A single tyrosine, the only one in its chain, stands out among the helices of this target, a HEAT repeat domain-containing protein from Acutalibacter. The binder was a nanobody, numbered here sequentially along its chain.

Target sequence: MKGTVKMGKLEKIEKFATKGKVDKLLSFLHDPDRQVCLRAIEALGGFTSQIDVLGALAEMMDDGDVVQRKAAAESFASSEGSYAESVLMHRLEQETDAGVKEAMRESLASIKSHTK

Starting nanobody: QVQLVESGGGLVQAGGTLKLSCAASGSDLINLLMAWYRQAPGKQRELVASILSTGTTIYADSVKGRFTISKDNAENTLYLRMNSLKPEDTAVYYCKASYIDSGSYEYYWGQGTQVTVSS

Here is the predicted structure of the unmutated complex.
């Protein structure tokens, strides 16, 4: 990470994640700084039961670069429920990058172990 | 199963106002999530404004205080009121709608409407 201005936003993301301020975390996905966006993707992994989060991560898996798509896939690892599973299964069929595919498969396995 | 029809774009002088509309039609419109995006020449498509499932609104920093997103749920129409327009707001503006259907996340884009702001 470079530049002191990024340290303030990254620190805010950690605080908002701890406090469950999902709307604030979602706003950081649209920050023009790529590192801030990636950090927000990671933080949102704790809130995938909310449709706005699930949708935002699904769209990142569709439209993000390789690093962003992988981070979004990894953010589902602690998810529960059939919606998270369905989102990943659908996107796995479309994904072409081996690293992102592996992340999707690992998160699917994690979700299935939680959901039973 | 969702169709989006955008309108309200055009040519306007700097400092002017425009109101964009996006009418959604089809089935399953009750839980429809909607947003405005834009794409300027040579740039990537970016979020302009969104309404979350909670009703909370999100704005890009570049438009905050100047643009207002709203939705008429009875008409299934999304609006973007744009005040104090600047030349840098020149872009094609796109409506996006999304929902969950049968456990699958689906989304649709409108065709876009051109907004041109002259100095």
């Amino acid at each position: 990470m470079k530049g002191t201005v990024k340290m303030g936003k990254l620190e805010k993301i950690e605080k908002f994640a701890t406090k469950g301020k999902v709307d604030k975390l979602l706003s950081f996905l649209h920050d023009p700084d790529r590192q801030v966006c990636l950090r927000a993707i990671e933080a949102l992994g704790g809130f995938t039961s909310q449709i706005d989060v699930l949708g935002a991560l699904a769209e990142m898996m569709d439209d993000g670069d390789v690093v962003q798509r992988k981070a979004a896939a990894e953010s589902f690892a602690s998810s529960e429920g059939s919606y998270a599973e369905s989102v990943l299964m659908h996107r796995l069929e479309q994904e072409t990058d081996a690293g992102v595919k592996e992340a999707m498969r690992e998160s699917l396995a994690s979700i299935k172990s939680h959901t039973k | 199963q969702v169709q989006l029809v955008e309108s309200g774009g055009g040519l306007v002088q700097a400092g002017g106002t425009l109101k964009l509309s996006c009418a959604a039609s089809g089935s399953d419109l009750i839980n429809l999530l909607m947003a405005w995006y834009r794409q300027a020449p040579g740039k990537q498509r970016e979020l302009v404004a969104s309404i979350l499932s909670t009703g909370t609104t999100i704005y890009a920093d570049s438009v905050k205080g100047r643009f207002t997103i709203s939705k008429d749920n009875a008409e299934n129409t999304l609006y973007l009121r744009m005040n104090s327009l600047k030349p840098e707001d020149t872009a094609v503006y796109y409506c996006k709608a999304s929902y969950i259907d049968s456990g699958s996340y689906e989304y649709y884009w409108g065709q876009g409407t051109q907004v041109t702001v002259s100095s």

Every structure and every shift in binding described here came from computation, and none was measured at the bench. Each variant changed the nanobody and was compared with the template, the best design up to that point. The starting template had no reliable modelled position on the target.

## Variant 1: position 100

Changing Ile100 to Met in CDR3 was predicted to diminish binding. Neither design could be placed with confidence, so contacts offered no explanation. Ile100 stayed.

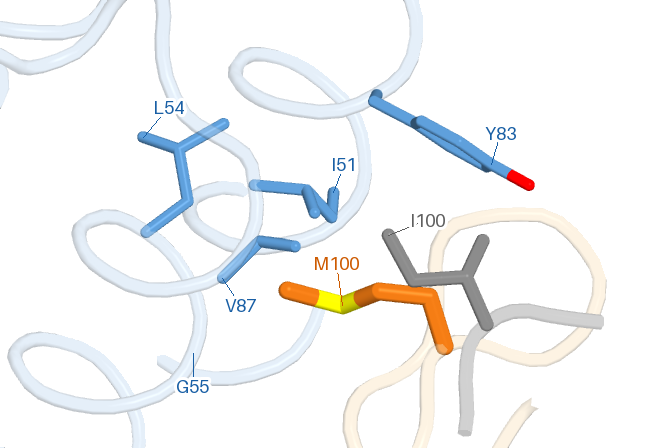
Ile100 to Met with target Leu54, Tyr83 and Val87; close-ups show the old side chain in gray, the new in orange and target residues in blue. In every panel, a dashed line is a polar contact in that particular model; the description keeps to bonds found in a majority of the models.

## Variant 2: position 102

With Ser102 to Pro in CDR3, predicted affinity rose. The nanobody now had a credible pose, in which Pro102 rested against the target's Tyr83. Proline restricts the backbone and offers a nonpolar ring, so it may have both shaped the loop and suited the aromatic surface. This variant became the template.

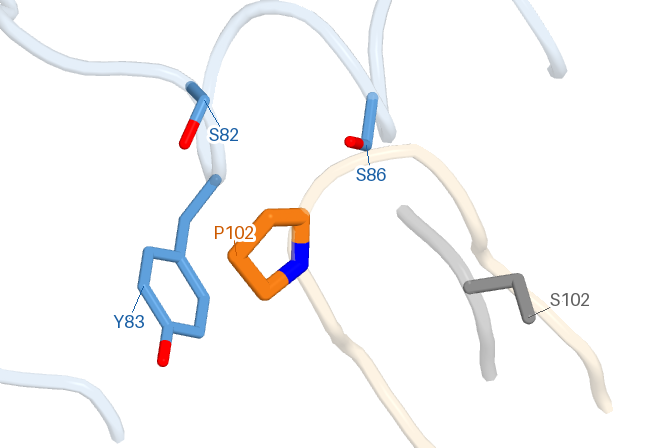
Ser102 to Pro with target Ser82, Tyr83 and Ser86, the old binder overlaid on the new pose.

## Variant 3: position 58

Ile58 to Leu in CDR2 left predicted binding about the same. Isoleucine had packed against target Leu26, whereas leucine, in a different pose, only grazed target Ile51, Leu54 and Tyr83. Such a move after so mild a change suggested that the pose was still unsettled. The template kept Ile58.

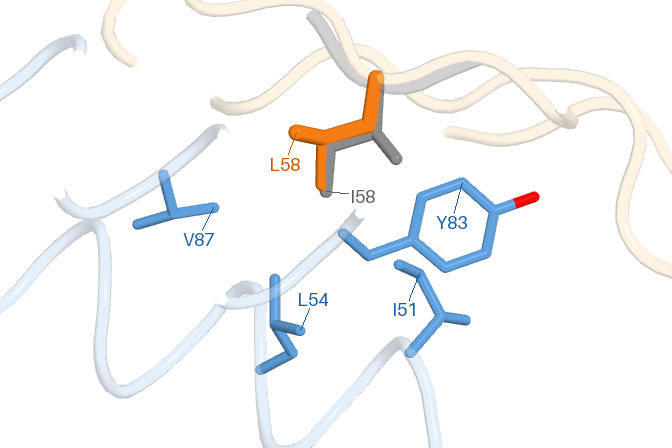
Ile58 to Leu with target Ile51, Leu54 and Tyr83, the old binder overlaid on the new pose.

## Variant 4: positions 56 and 102

Thr56 to Tyr in CDR2, together with Pro102 to His, was predicted to bind far more weakly. Thr56 had hydrogen-bonded to target Asp23 and Pro102 had lain against target Tyr83, but the variant had no dependable pose. Either bulky replacement could have been responsible, and neither was kept.

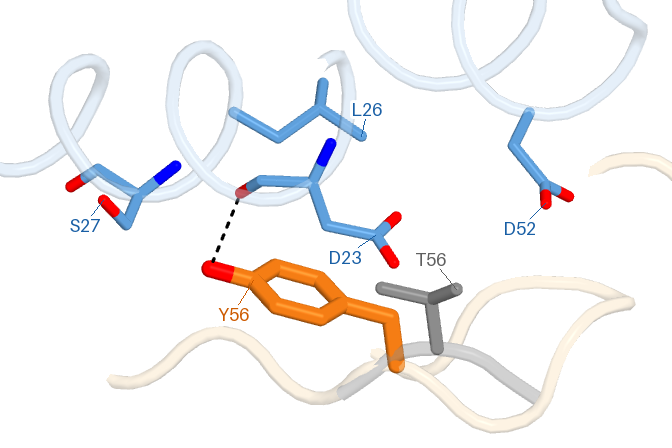
Thr56 to Tyr with target Asp23, Leu26 and Asp52.

## Variant 5: positions 100 and 103

The CDR3 pair Ile100 to Leu and Gly103 to Ser came out far behind in the prediction. In the template, Ile100 sat against target Leu54, Tyr83 and Val87, while the Gly103 backbone hydrogen-bonded to target Ser86. The variant could not be placed reliably. Altered branching or a less pliable backbone may have spoiled the fit, and both changes were dropped.

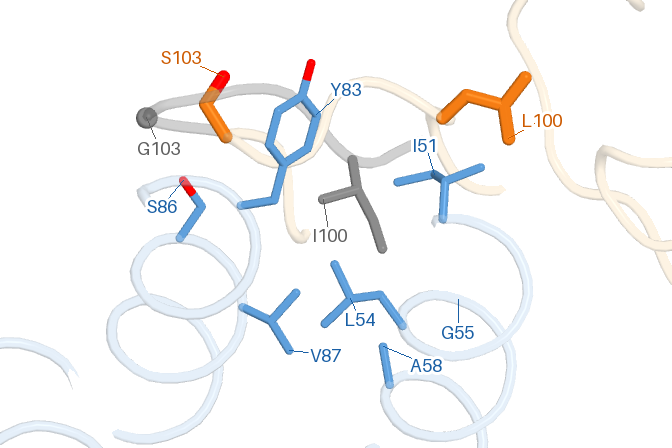
Ile100 to Leu and Gly103 to Ser with target Leu54, Tyr83, Ser86 and Val87, the variant overlaid on the earlier pose.

## Variant 6: positions 105 and 107

Predicted affinity fell sharply with Tyr105 to Trp and Tyr107 to His, both in CDR3. Tyr105 had nestled against target Ala58, Asp62, Val87 and His90, hydrogen-bonding to Asp62 and, through its backbone, to His90. Tyr107 had also leaned on that aspartate. No convincing pose remained. Tryptophan is larger and lacks the hydroxyl, though the histidine could also have contributed. Both changes were discarded.

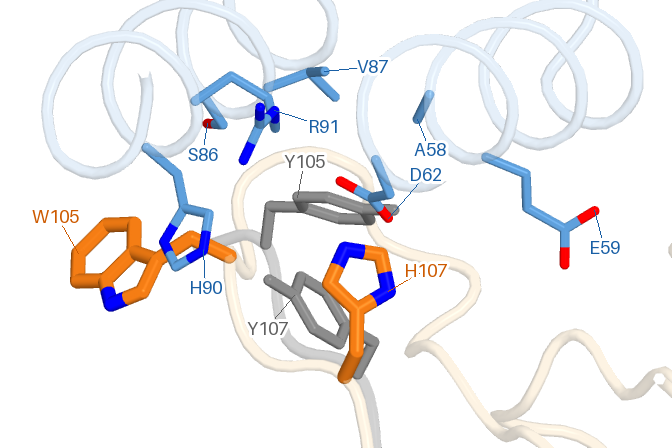
Tyr105 to Trp and Tyr107 to His with target Ala58, Asp62, Val87 and His90, the variant overlaid on the earlier pose.

## Variant 7: position 100

Ile100 to Met, now made alongside Pro102, was predicted to bind much worse. Isoleucine's packing against target Leu54, Tyr83 and Val87 gave way to an uncertain pose. Methionine is also hydrophobic, so its longer, more flexible shape was the likely difficulty. The template stood.

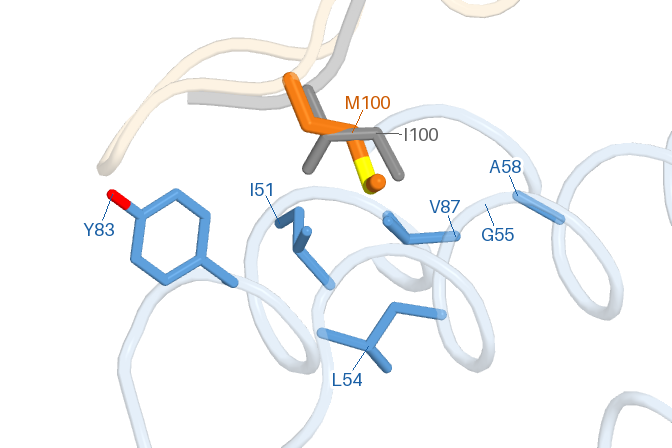
Ile100 to Met with target Leu54, Tyr83 and Val87.

## Variant 8: positions 101 and 107

Asp101 to Ser with Tyr107 to Thr, both in CDR3, was predicted to boost binding greatly. Residue 101 kept its backbone hydrogen bond to target Ser86, and Thr107 only brushed target Asp62, where the tyrosine had packed. Elsewhere, the binder's Ile30, Leu32 and Leu52 gained packing against target Tyr83, Gly55 and Ala56, respectively. Binder Leu33 left target Gly55, and Ile100 left target Leu54 and Val87.

Removing a negative charge near an acidic site may have helped, as may trimming a large ring to let the loops settle. Neither change was tested alone, and both entered the template.

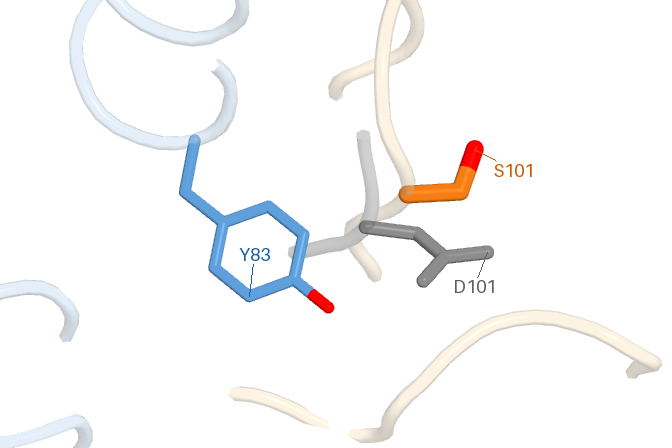
Asp101 to Ser with target Tyr83.

## Variant 9: position 102

The design with Pro102 to Asn was predicted to bind much more weakly. Proline had packed on target Tyr83, but asparagine found no lasting partner. The pose shifted, taking binder Ile30 off that tyrosine and Leu32 off target Ile51 and Gly55. Proline, which was retained, seemed to support contacts well beyond its own.

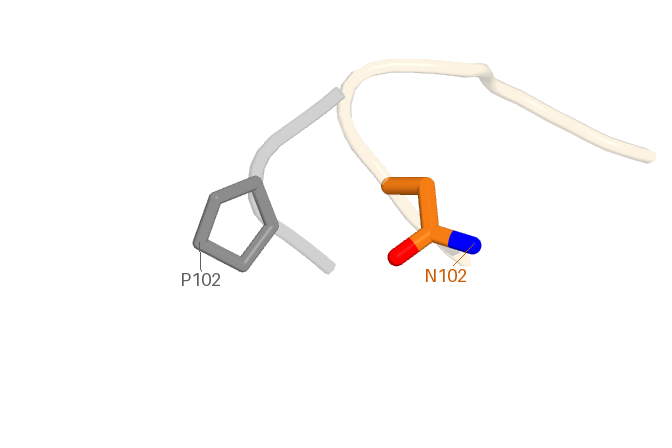
Pro102 to Asn, the old binder overlaid on the new pose, with no target residue near enough to draw.

## Variant 10: position 105

Tyr105 to Ile brought a steep fall in predicted affinity. The tyrosine had spanned target Ala58, Asp62, Ser86, Val87 and His90; with isoleucine, no trustworthy pose emerged. A short aliphatic side chain presumably could not cover that surface, and it had no hydroxyl to offer the aspartate. Tyr105 stayed.

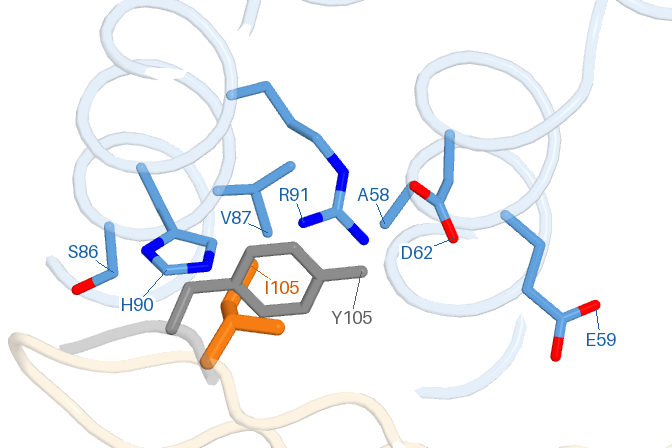
Tyr105 to Ile with target Ala58, Asp62, Val87 and His90.

## Variant 11: position 96

Lys96 to His, at the base of CDR3, came out far behind in the prediction. Lysine had formed salt bridges with target Asp62 and Asp63. Histidine instead hydrogen-bonded to target Asp52 in a different pose. Being shorter and mostly uncharged, it probably could not hold the acidic pair, and it was not adopted.

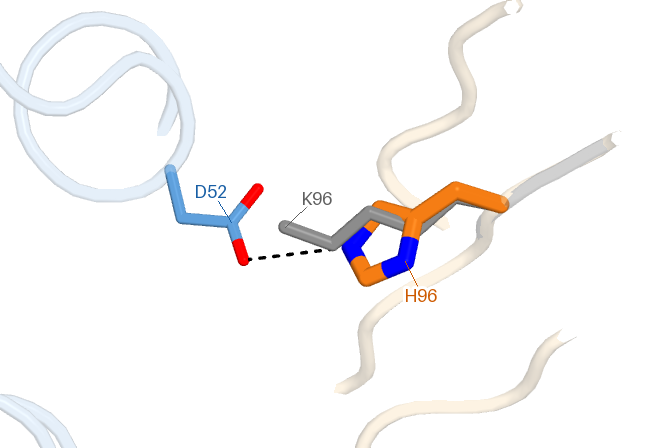
Lys96 to His with target Asp52, the old binder overlaid on the new pose.

## Variant 12: position 105

Changing Tyr105 to Gln was predicted to diminish binding severely. The tyrosine's packing and its hydrogen bonds to target Asp62 and His90 disappeared along with any reliable pose. Glutamine can donate hydrogen bonds, so polarity alone seemed insufficient. Taken with isoleucine, this suggested a need for ring and hydroxyl together, and the tyrosine remained.

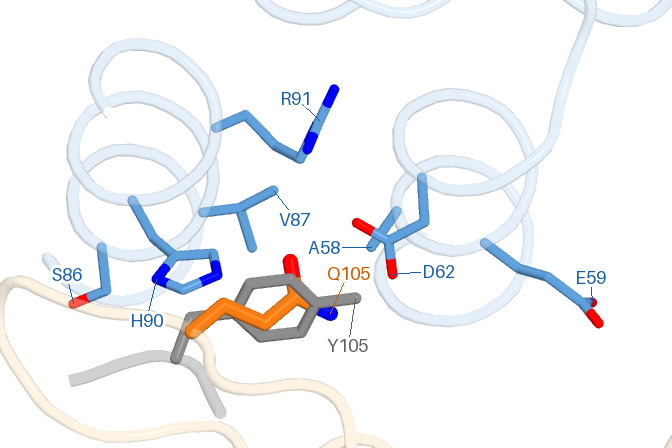
Tyr105 to Gln with target Asp62, Val87 and His90, the variant overlaid on the earlier pose.

## Variant 13: position 102

With Pro102 to Val, the nanobody was predicted to bind far worse. Instead of meeting target Tyr83, residue 102 lay against target His30 in another pose. Valine is nonpolar and similar in size, which pointed to proline's backbone constraint as the missing feature. Pro102 was kept.

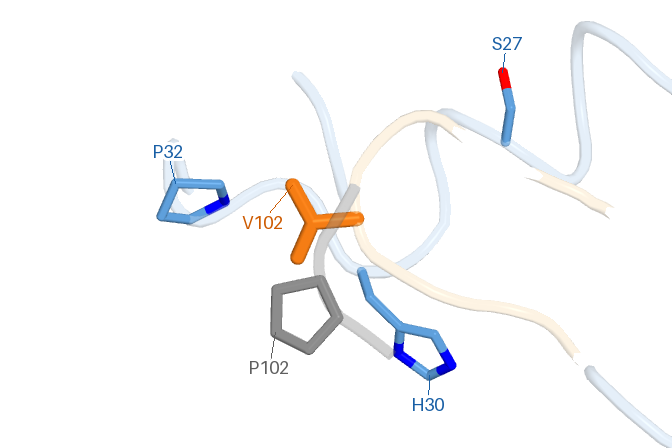
Pro102 to Val with target Ser27, His30 and Pro32, the old binder overlaid on the new pose.

## Variant 14: position 50

Predicted affinity held roughly steady with Ser50 to Leu in CDR2. Serine had made no consistent contact, while leucine reached target Glu59. There was evidently room, but a hydrophobic group beside a charged one may have offered little. The change was not carried forward.

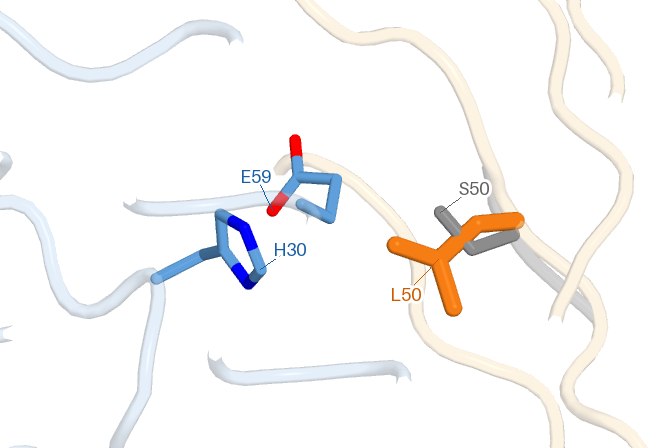
Ser50 to Leu with target His30 and Glu59.

## Variant 15: positions 98 and 103

Ser98 to Thr with Gly103 to Ser, both in CDR3, was predicted to bind far more weakly. Residue 98 had no stable target contact in either form. The Gly103 backbone had hydrogen-bonded to target Ser86, which the new serine scarcely touched. Binder Ile30 and Leu32 lost packing, while Leu33 and Ile100 regained the contacts they had given up in variant 8.

Both variants containing Ser103 fared poorly, hinting that the loop needed glycine, although that change was never isolated. The template was unchanged.

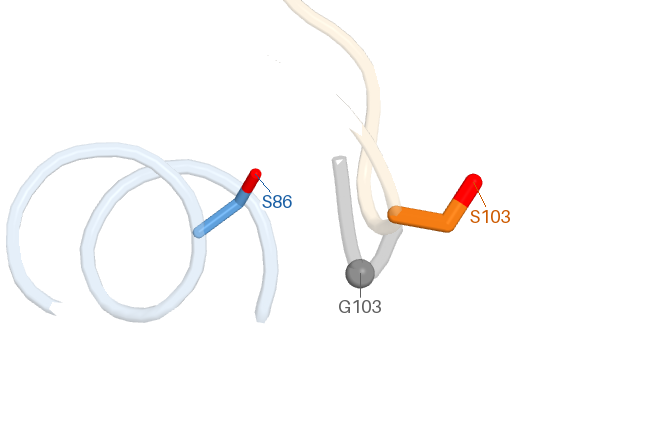
Gly103 to Ser with target Ser86.

## Variant 16: position 100

Ile100 to Ser lowered predicted affinity greatly. Isoleucine had packed against target Tyr83 and Ser86. Serine, in a different pose, hydrogen-bonded to target His30 and the backbone of target Leu26. These bonds apparently could not make up for the lost nonpolar bulk, and Ile100 stayed.

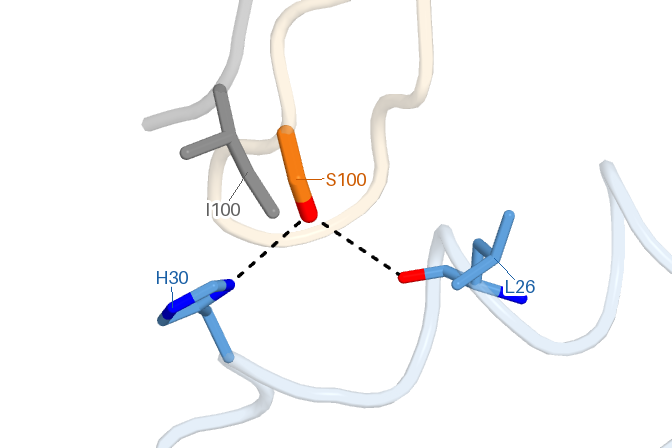
Ile100 to Ser with target Leu26 and His30, the old binder overlaid on the new pose.

## Variant 17: positions 52 and 56

The CDR2 pair Leu52 to Val and Thr56 to Ser came out behind in the prediction. Valine still packed against target Asp52 but lost leucine's contact with target Ala56. Serine gave up threonine's hydrogen bond to that aspartate, only skimming it and target Asp23. Binder Ser53 also left target Ile51. The smaller side chains probably loosened this loop's fit, though their effects could not be separated. Neither was kept.

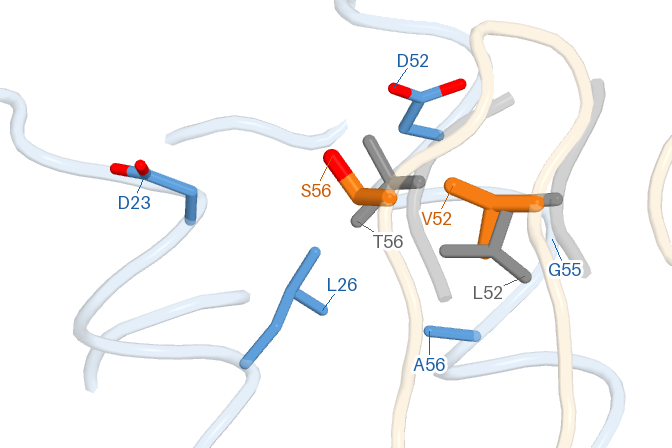
Leu52 to Val and Thr56 to Ser with target Asp23, Asp52 and Ala56.

## Variant 18: position 100

Ile100 to Leu, this time alone, was predicted to bind worse. Leucine stayed against target Tyr83 but exchanged target Ser86 for Val87, and binder Ile58 lost its contact with target His30. Since leucine matches isoleucine in size, the branching pattern seemed to matter. The change was left out.

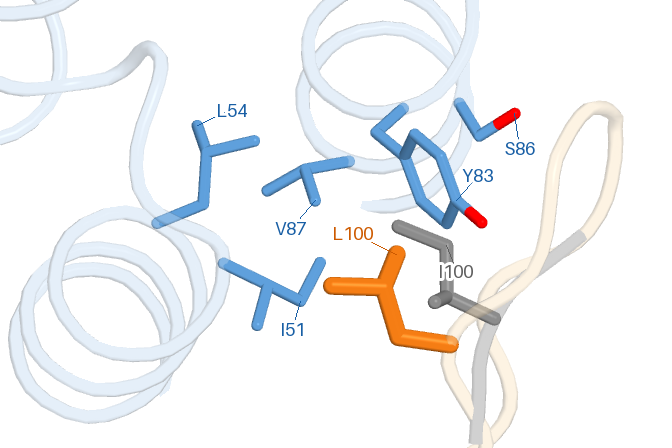
Ile100 to Leu with target Tyr83, Ser86 and Val87.

## The design and its site

The best design overall was variant 8, carrying Asp101 to Ser, Ser102 to Pro and Tyr107 to Thr. It was predicted to bind far more tightly than the start, with a confidently modelled interface.

Final nanobody: QVQLVESGGGLVQAGGTLKLSCAASGSDLINLLMAWYRQAPGKQRELVASILSTGTTIYADSVKGRFTISKDNAENTLYLRMNSLKPEDTAVYYCKASYISPGSYETYWGQGTQVTVSS

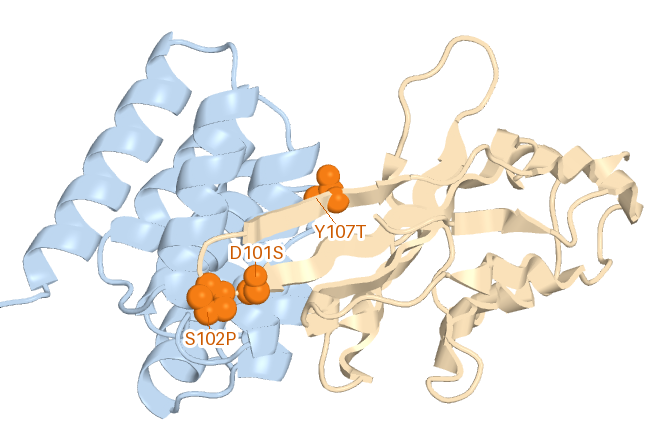
The final complex, with the target pale blue, the binder pale orange and side chains that differ from the start as orange spheres.

Around the target's Tyr83, the predictions favored closely fitted nonpolar side chains: binder Ile30, Pro102 and Ile100, the last preferred even over leucine. The backbone of binder residues 101 to 104 hydrogen-bonded to target Ser86, with glycine the safer choice at 103. Binder Tyr105 supplied a ring against target Ala58, Val87 and His90, and a hydrogen bond to target Asp62.

The target's acidic residues were best met by positive charge and hydrogen-bond donors. Binder Lys96 paired with target Asp62 and Asp63, and framework Tyr37 bonded to target Glu59 and Asp63. Binder Ser53, Thr54 and Thr56 bonded to target Asp52, with Leu52 packed alongside.

The predictions argued against replacing the binder's Lys96, Ile100, Pro102 or Tyr105, and against shrinking Leu52 and Thr56 together. They favored small, uncharged residues at 101 and 107, taken as a pair, and gave no reward for extra hydrophobic bulk at 50.